Substitutions in a nanobody against a Saccharothrix rhodanese domain-containing protein

The target was a rhodanese domain-containing protein from Saccharothrix sp. ALI-22-I, possibly just one domain of it.

Target sequence: MPWPTCPCGRVERVLKSLGFEHVRTKGSHAVWRHHDGPTVILPMHGTIKRGTLASVVRQAGLTATEFLALL

The binder was a 121-residue nanobody (VHH), numbered here sequentially rather than by an antibody scheme.

Starting sequence: QVQLVESGGGLVQAGGSLRLSCAASGFIHGPRITYWYRQAPGKEREWVAAIGHQDDDMRYADSVKGRFTISRDNAKNTVYLQMNSLKPEDTAVYYCNVKMFNRGGGSSDYWGQGTQVTVSA

The two are predicted to dock like this:
Amino acid sequence: MPWPTCPCGRVERVLKSLGFEHVRTKGSHAVWRHHDGPTVILPMHGTIKRGTLASVVRQAGLTATEFLALL
Amino acid sequence: QVQLVESGGGLVQAGGSLRLSCAASGFIHGPRITYWYRQAPGKEREWVAAIGHQDDDMRYADSVKGRFTISRDNAKNTVYLQMNSLKPEDTAVYYCNVKMFNRGGGSSDYWGQGTQVTVSA
């Protein structure tokens, strides 16, 4: 199944659910970091593209079902 | 090492209630997500509910919204699934699953052995 597109705010909510924190802004992108995990960089506005969403899910170690459950 | 034990399953008539527990033993550090899944005979495992890193961060599958409530008691390292208004189609083995990040990257995936819920007409 192809990844959905979704507003960046919804992806940010999932990151919060996983324990990530917004640690800084770099240009038009927000840097999110997990204390013991990876760094995720998201656009601050608009809709998250499929490739970016897939990368987030991969870095978090989640299946698509697990990630989509948190949206 | 973390071990998860589900309990609270059983036989109940339609319209009844059960409360499942997912008790964790071992030392859990850091952010974690707890999921409940269920699997009926001959069907694929399906997601039921999730509770995120924060205790008020709850999600439900459409098929159980309004009937099931997930909650967490951090003092007991236990996640609960309160199941009300049970229907025969809720009959399944229910599994809890905990995901958390490891130091240095990656994530850990822990599963319980499951608890049977049977709802008679």
């Amino acid at each position: 199944m192809p990844w959905p597109t979704c507003p960046c705010g919804r992806v940010e909510r999932v990151l919060k659910s996983l324990g990530f924190e917004h640690v800084r802004t770099k240009g038009s992108h927000a840097v999110w970091r997990h204390h013991d995990g990876p760094t995720v960089i998201l656009p601050m506005h608009g809709t998250i593209k499929r490739g970016t969403l897939a990368s987030v899910v991969r870095q978090a170690g989640l299946t698509a079902t697990e990630f989509l459950a948190l949206l | 090492q973390v071990q998860l034990v589900e309990s609270g399953g059983g036989l109940v008539q339609a319209g009844g209630s059960l409360r499942l527990s997912c008790a964790a033993s071992g030392f859990i550090h850091g952010p974690r997500i707890t999921y409940w899944y269920r699997q009926a005979p001959g069907k694929e495992r399906e997601w039921v509910a999730a509770i995120g890193h924060q205790d008020d961060d709850m999600r439900y599958a459409d098929s159980v919204k309004g009937r099931f409530t997930i909650s967490r008691d951090n003092a007991k390292n236990t996640v609960y699934l309160q199941m009300n208004s049970l229907k025969p189609e809720d009959t399944a083995v229910y599994y809890c699953n905990v995901k958390m990040f490891n130091r240095g990257g990656g994530s850990s995936d822990y599963w319980g052995q499951g608890t049977q819920v049977t709802v008679s007409a």

The site on the target combined two helical stretches, around Ser17 and from Thr65 to Leu70, with a patch formed by Phe20, His34, Pro38 and Ala60 beside the acidic Asp36. At the start, the binder's third complementarity-determining region (CDR3) placed Phe101 on that patch and paired Lys99 with target Glu66, while CDR1 and CDR2 lay along the helices. All structures and binding outcomes here came from computation, and none was measured.

1. Modelling suggested that p.Tyr35Gln/p.Asp57Gln/p.Gly104Ala might make the binder less potent than the starting design. Binder Tyr35 had rested against target Glu66 and hydrogen-bonded to its backbone, Asp57 had bonded to target Ser17, and Gly104 had grazed target Asp36. The mutant could not be placed reliably on the target. Losing the aromatic ring was a plausible cost, though the substitutions were not tested separately.

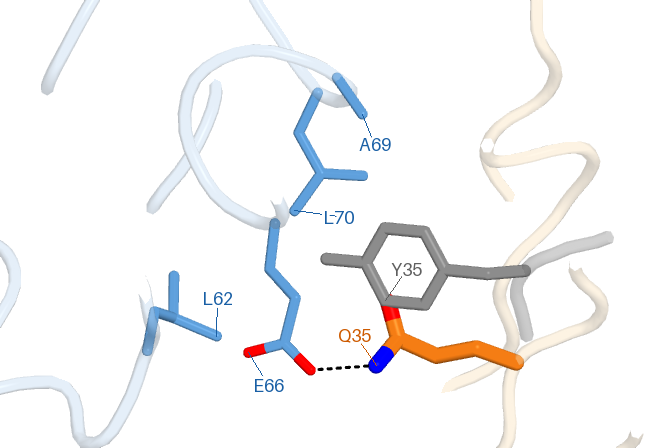
Binder p.Tyr35Gln is shown near target Glu66, Ala69 and Leu70, with the old side chain gray, the new one orange and target residues blue. These views use one predicted model apiece and draw its polar contacts as dashes; only those that persist from model to model count as bonds in the text.

2. With p.Gly52Asn/p.Phe101Tyr/p.Gly106Pro, affinity was predicted to rise, and this mutant became the best design so far. In CDR2, Gly52 had only brushed target Ser17, whereas Asn52 hydrogen-bonded to its side chain and backbone. Tyr101 kept the ring's packing against target Phe20, His34, Pro38 and Ala60 and added a bond to the Ala60 backbone, presumably through its hydroxyl. Position 106 made no lasting contact before or after. The new bonds may have outweighed the loss of binder His53's contacts with target Ser17 and Gly19.

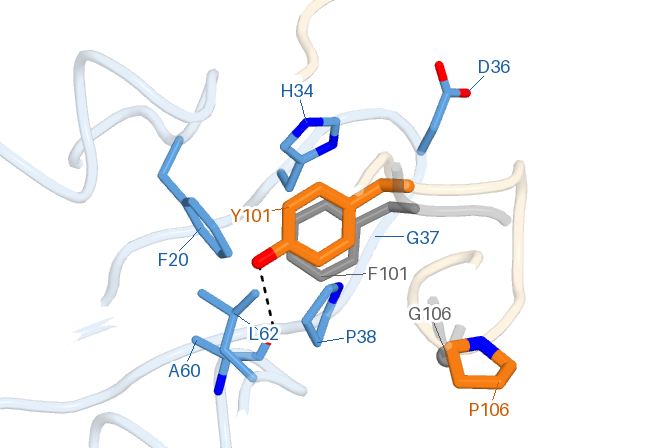
Binder p.Phe101Tyr/p.Gly106Pro is shown with target Phe20, His34, Pro38 and Ala60.

3. The predicted effect of p.Pro31Val/p.Asn52His/p.Lys99His on binding was strongly detrimental relative to mutant 2. Binder Pro31 had lain against target Leu18 and Gly19, Asn52 had bonded to Ser17, and Lys99 had touched Leu62 while forming a salt bridge with Glu66. No dependable pose emerged. Histidine, shorter than lysine and mostly uncharged, would probably be a poor partner for that glutamate.

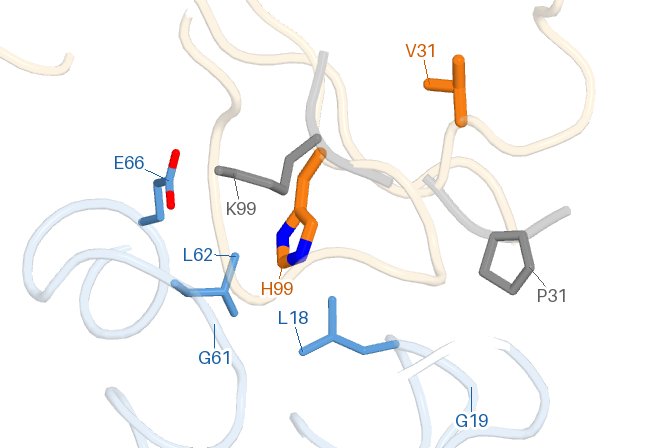
Binder p.Pro31Val/p.Lys99His is overlaid on the earlier design's pose, with target Leu18, Gly19, Leu62 and Glu66.

4. The set p.Arg59Ile/p.Asn102Arg/p.Gly104Thr greatly underperformed the best design so far in the prediction. Arg59 in CDR2 had packed against target Ala69 and Leu70 and bonded to the backbones of Leu70 and Leu71, while binder positions 102 and 104 had only skimmed target Asp36. The new contacts were uncertain. Isoleucine would relieve any repulsion from nearby target Arg13, but its side chain cannot donate hydrogen bonds.

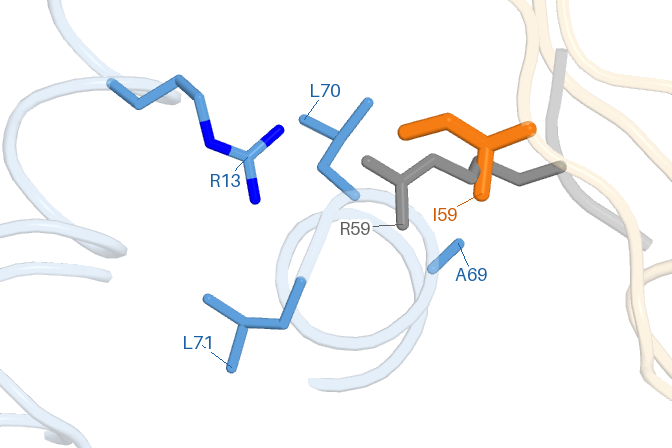
Binder p.Arg59Ile is shown with target Arg13, Ala69, Leu70 and Leu71.

5. The substitutions p.Tyr35Phe/p.Asn52His/p.Arg103Asn were predicted to leave the binder less potent than mutant 2. Tyr35 had bonded to the backbone of target Glu66, Asn52 had bonded to target Ser17, and Arg103 had leaned on target Asp36. Phenylalanine lacks tyrosine's hydroxyl and histidine is bulkier than asparagine, so disrupted hydrogen bonds were a reasonable guess, with no trustworthy structure to confirm it.

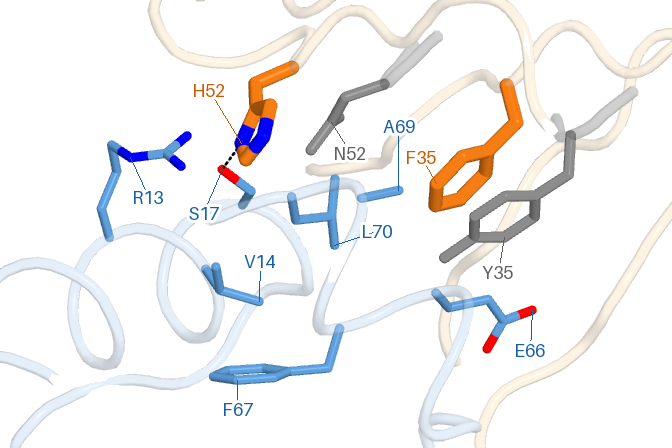
Binder p.Tyr35Phe/p.Asn52His is shown with target Ser17, Glu66, Ala69 and Leu70.

6. For a binder carrying p.Asn97Val/p.Tyr101Arg, affinity was expected to fall below that of mutant 2. Asn97 had scarcely reached target Glu66, whereas Tyr101 had covered the target's Phe20 patch. The mutant's position was unresolved, but a flexible, charged arginine seemed ill suited to a largely nonpolar surface that had accommodated a flat ring.

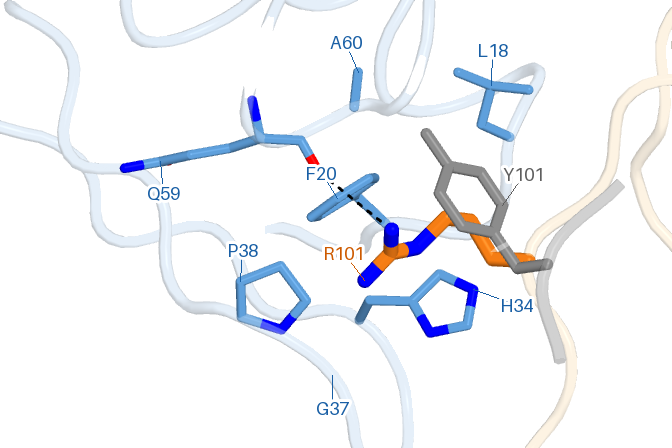
Binder p.Tyr101Arg is shown with target Phe20, His34, Pro38 and Ala60.

7. The computed effect of p.Arg59Ile/p.Asn97His/p.Arg103His on binding was severely unfavorable against the best design so far. The mutant replaced the arginine that had bonded to target Leu70 and Leu71, along with residues near target Glu66 and Asp36, and yielded no credible complex. Sharing Ile59 with mutant 4 cast suspicion on that substitution without isolating it.

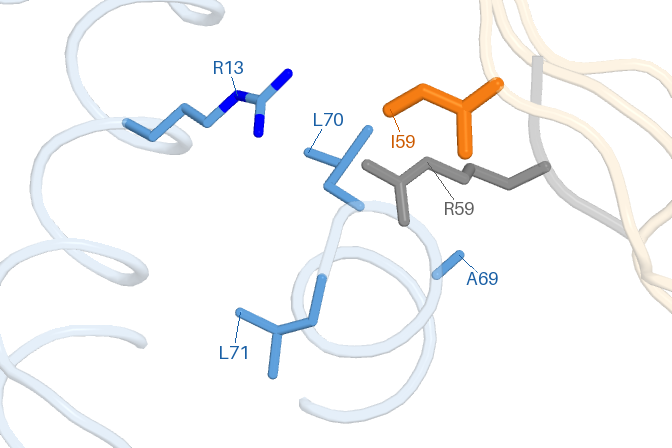
Binder p.Arg59Ile is drawn beside target Arg13, Ala69, Leu70 and Leu71.

8. The set p.Gln54His/p.Tyr101Lys/p.Arg103Asn stood far below mutant 2 in predicted binding. Gln54 had lightly touched target Lys16 and Ser17, and Arg103 had rested on target Asp36. Although the new contacts could not be established, lysine at 101 offered neither a ring for the target's Phe20 patch nor a hydroxyl for its Ala60 backbone, echoing mutant 6.

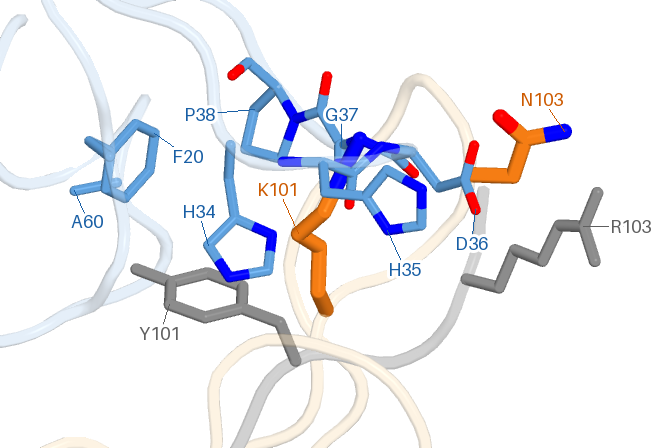
Binder p.Tyr101Lys/p.Arg103Asn is shown with target Phe20, His34, Asp36 and Pro38.

9. Modelling indicated that p.Gly30Ser/p.Asn102Arg/p.Gly105Arg might render the binder more potent than mutant 2, and all three substitutions were carried forward. Their own contacts explained little: Ser30 and Arg105 had no steady partner, and Arg102, like the asparagine before it, only grazed target Asp36. Elsewhere, binder Arg32 settled against target Leu18 and Gly19, and Arg103 gained a main-chain bond with Asp36. Binder Pro31 and Ile33 left Leu18, and Asn52 lost its bond to the Ser17 backbone. Altered loop shape or extra positive charge near Asp36 may have helped.

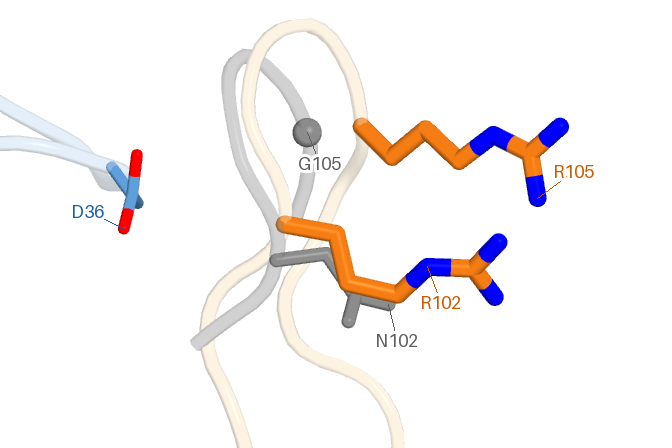
Binder p.Asn102Arg/p.Gly105Arg is shown with target Asp36.

10. With p.Arg32Tyr/p.Asp57Ser/p.Lys99Arg, predicted affinity fell sharply from that of mutant 9. Arg32 in CDR1 had bonded to the backbone of target Ser17 and packed against Leu18 and Gly19, Lys99 had paired with target Glu66, and Asp57 no longer had a stable contact. No reliable pose was found. Keeping a positive charge at 99 was not enough in this combination.

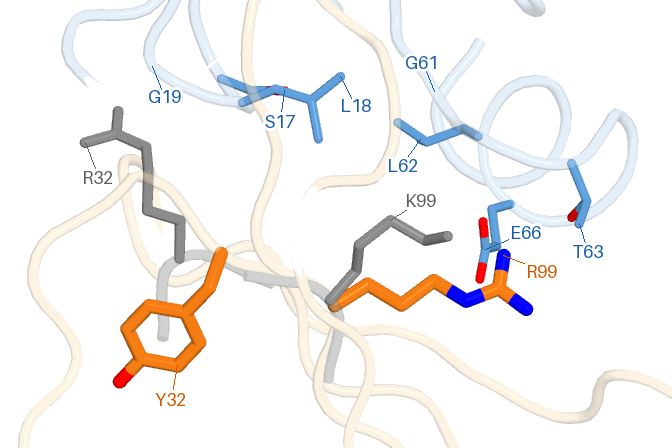
Binder p.Arg32Tyr/p.Lys99Arg is overlaid on the earlier design's pose, with target Ser17, Leu18, Leu62 and Glu66.

11. The modelled effect of p.Tyr101Phe/p.Ser107Ala on binding was highly detrimental relative to the best design so far. Phe101 still met target Phe20 and His34 and now reached Leu18 and Leu62, but it lost the packing from Asp36 to Pro38 and the bond to the Ala60 backbone. Ser107 had bonded to the backbone of target Gly61, which Ala107 merely brushed. Binder Arg32 and Trp47 also lost packing. Each substitution removed just a hydroxyl, suggesting that one or both of these anchors to the target backbone mattered greatly.

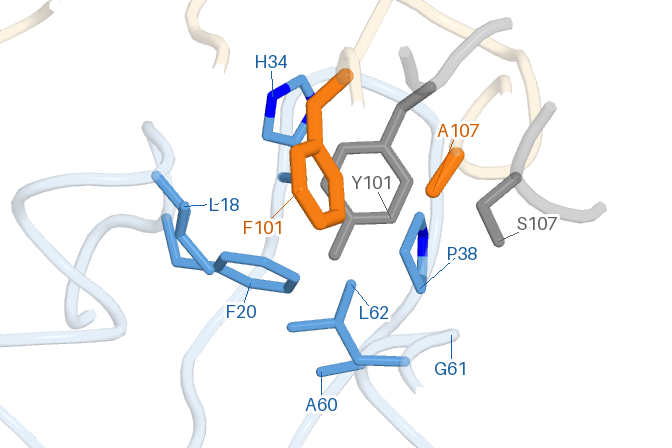
Binder p.Tyr101Phe/p.Ser107Ala is shown with target Phe20, His34, Ala60 and Gly61.

12. The pair p.Arg32Ser/p.Arg59Ser was predicted to underperform mutant 9 by a wide margin. Both arginines had hydrogen-bonded to the target backbone, Arg32 at Ser17 and Arg59 at Leu70 and Leu71. The mutant's placement was doubtful. Serine was probably too short to replace them, even though it removed a positive charge near target Arg10 and Arg13.

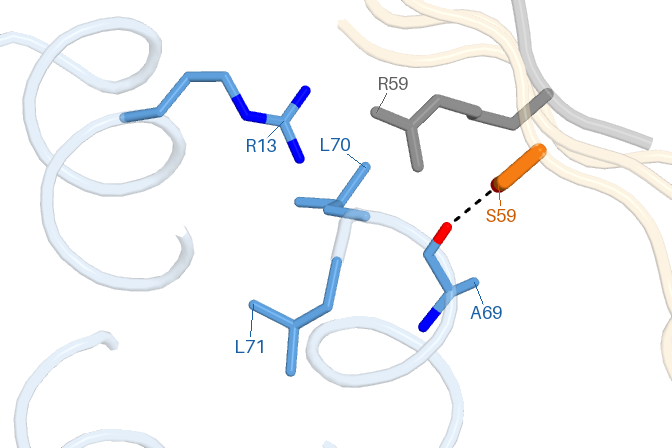
Binder p.Arg59Ser is shown with target Arg13, Ala69, Leu70 and Leu71.

13. The substitutions p.Arg32His/p.Ile33Gly/p.Arg103Pro were expected to make the binder far less potent than the best design so far. Arg32 had lain along target residues 17 to 19, Ile33 had packed against target Leu70, and Arg103 had held target Asp36 through a salt bridge and a main-chain bond. Glycine has no side chain to pack, and proline constrains a loop and lacks an amide hydrogen. Without a convincing pose, all three remained suspects.

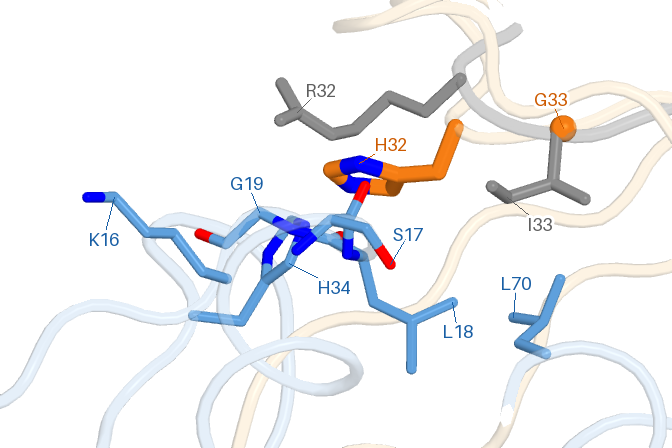
Binder p.Arg32His/p.Ile33Gly is overlaid on the earlier design's pose, with target Ser17, Leu18, Gly19 and Leu70.

14. When the binder carried p.Tyr35Thr/p.Arg59His/p.Tyr101Phe, computed affinity dropped far below that of mutant 9. Each original residue had bonded to the target backbone: Tyr35 at Glu66, Arg59 at Leu70 and Leu71, and Tyr101 at Ala60. The new arrangement was uncertain, but threonine and histidine probably lacked the reach, and phenylalanine had no hydroxyl to offer.

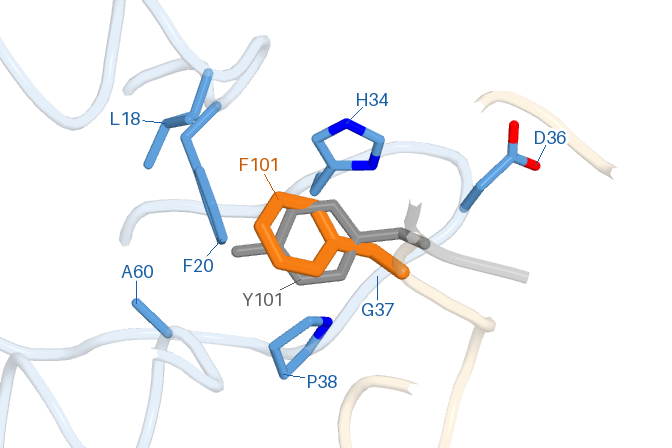
Binder p.Tyr101Phe is shown with target Phe20, His34, Pro38 and Ala60.

15. The predicted effect of p.Arg32His/p.Asn52Asp/p.Arg103Pro on binding was very damaging compared with mutant 9. As in mutant 13, the residues engaging the target's Ser17 backbone and Asp36 were replaced, and no clear binding mode resulted. Asn52 had by then only a faint contact with Ser17, so the two repeated substitutions seemed the likelier causes.

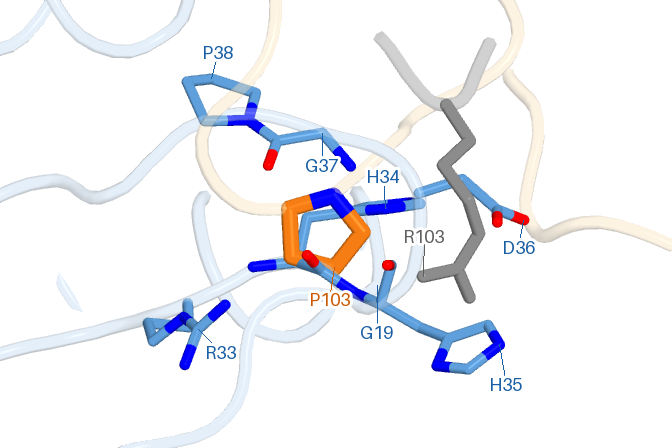
Binder p.Arg103Pro is overlaid on the earlier design's pose, with target His34, Asp36 and Gly37.

16. The set p.Arg32Gln/p.Ile33Arg/p.Asp57Asn trailed far behind the best design so far in modelled binding. Asp57 had no lasting contact to lose, but glutamine shortened the residue beside target Leu18, and arginine brought a charge where Ile33 had met the nonpolar target Leu70. Either could have hurt, although the model was too uncertain to show how.

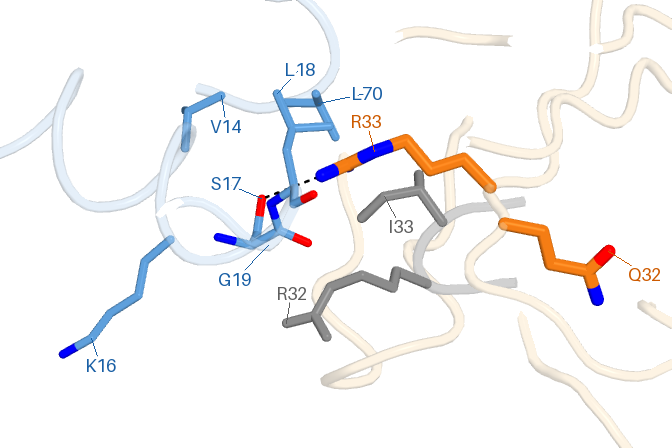
Binder p.Arg32Gln/p.Ile33Arg is shown with target Ser17, Leu18, Gly19 and Leu70.

17. Calculation suggested that p.Tyr35Ile/p.Asp55Trp/p.Tyr101Arg might leave the binder much less potent than mutant 9. Asp55 had not steadily engaged the target, whereas both tyrosines had combined packing with a backbone bond, at target Glu66 and Ala60 respectively. No secure pose was obtained, but the result agreed with the other mutants that replaced either tyrosine.

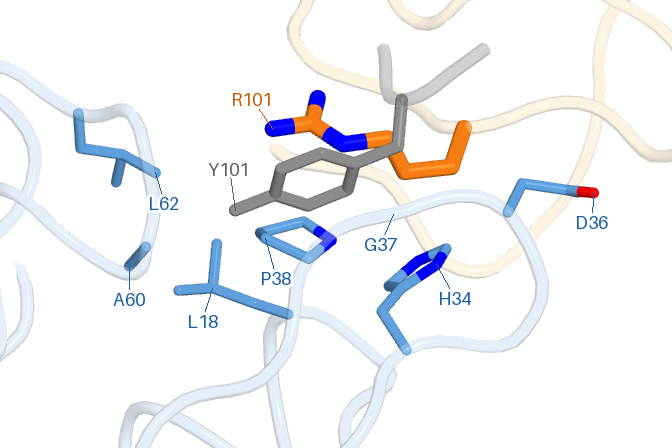
Binder p.Tyr101Arg is overlaid on the earlier design's pose, with target Leu18, His34, Pro38 and Ala60.

18. With p.Pro31Ile/p.Arg103Asn, affinity was predicted to rise above that of mutant 9, and both substitutions were kept. Position 31 had no steady contact before or after, and Asn103 gave up the salt bridge and main-chain bond with target Asp36, so the local contacts did not explain the gain. Elsewhere, binder Ile33 returned to target Leu18 and Asn52 regained its bonds to Ser17, while Arg32 left Gly19, Trp47 left Thr65, and Arg59 lost its bond to Leu70. The binder may have reseated itself. Asn103 had also appeared in mutants 5 and 8, a reminder that a losing set does not condemn each member.

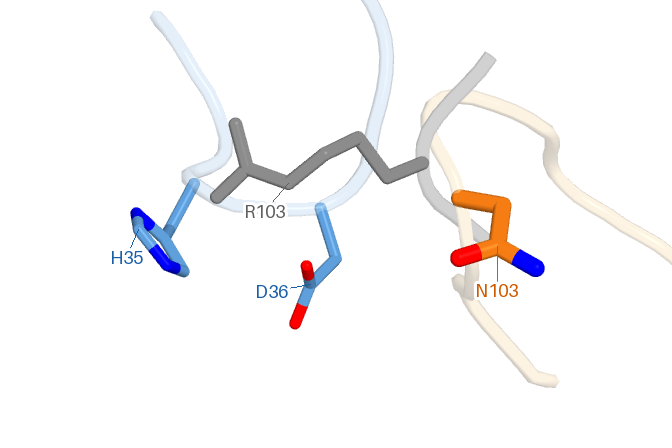
Binder p.Arg103Asn is shown with target His35 and Asp36.

Mutant 18 was the best design overall, carrying p.Gly30Ser/p.Pro31Ile/p.Gly52Asn/p.Phe101Tyr/p.Asn102Arg/p.Arg103Asn/p.Gly105Arg/p.Gly106Pro. Its predicted binding was far better than the starting design's, and its interface was modelled with moderate confidence.

Final sequence: QVQLVESGGGLVQAGGSLRLSCAASGFIHSIRITYWYRQAPGKEREWVAAINHQDDDMRYADSVKGRFTISRDNAKNTVYLQMNSLKPEDTAVYYCNVKMYRNGRPSSDYWGQGTQVTVSA

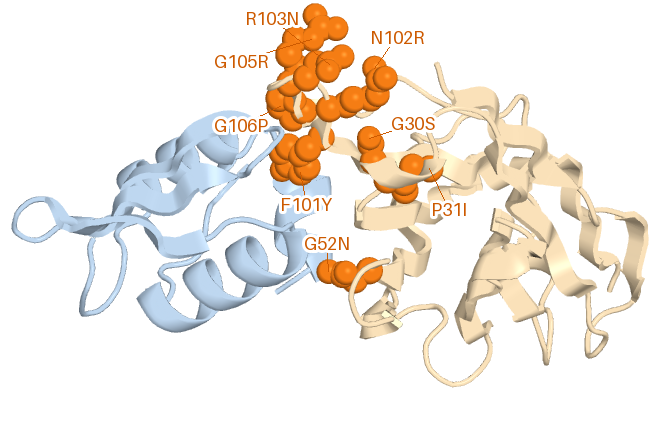
The whole final complex is shown with the target pale blue, the binder pale orange and side chains that differ from the start as orange spheres.

For this target, the predictions favored side chains that both packed against it and hydrogen-bonded to its backbone. On the binder, these were tyrosine at 101 for the target's Phe20 patch and Ala60, tyrosine at 35 for Glu66, and long arginines at 32 for Ser17 and Leu18 and at 59 for Ala69 to Leu71. They also favored a nonpolar Ile33 against target Leu18 and Leu70, a small polar Asn52 at Ser17, and Lys99 opposite Glu66, with framework Trp47 resting on Ala69. Target Asp36 was finally held by the main chain of binder residues 102, 104 and 105, so a salt bridge from 103 appeared dispensable.

The predictions disfavored mutants that put a charge at 101 or 33, removed the tyrosine hydroxyls, replaced Arg32, Arg59 or Lys99, or put proline at 103. Because every mutant combined substitutions, these preferences for individual positions remained inferences.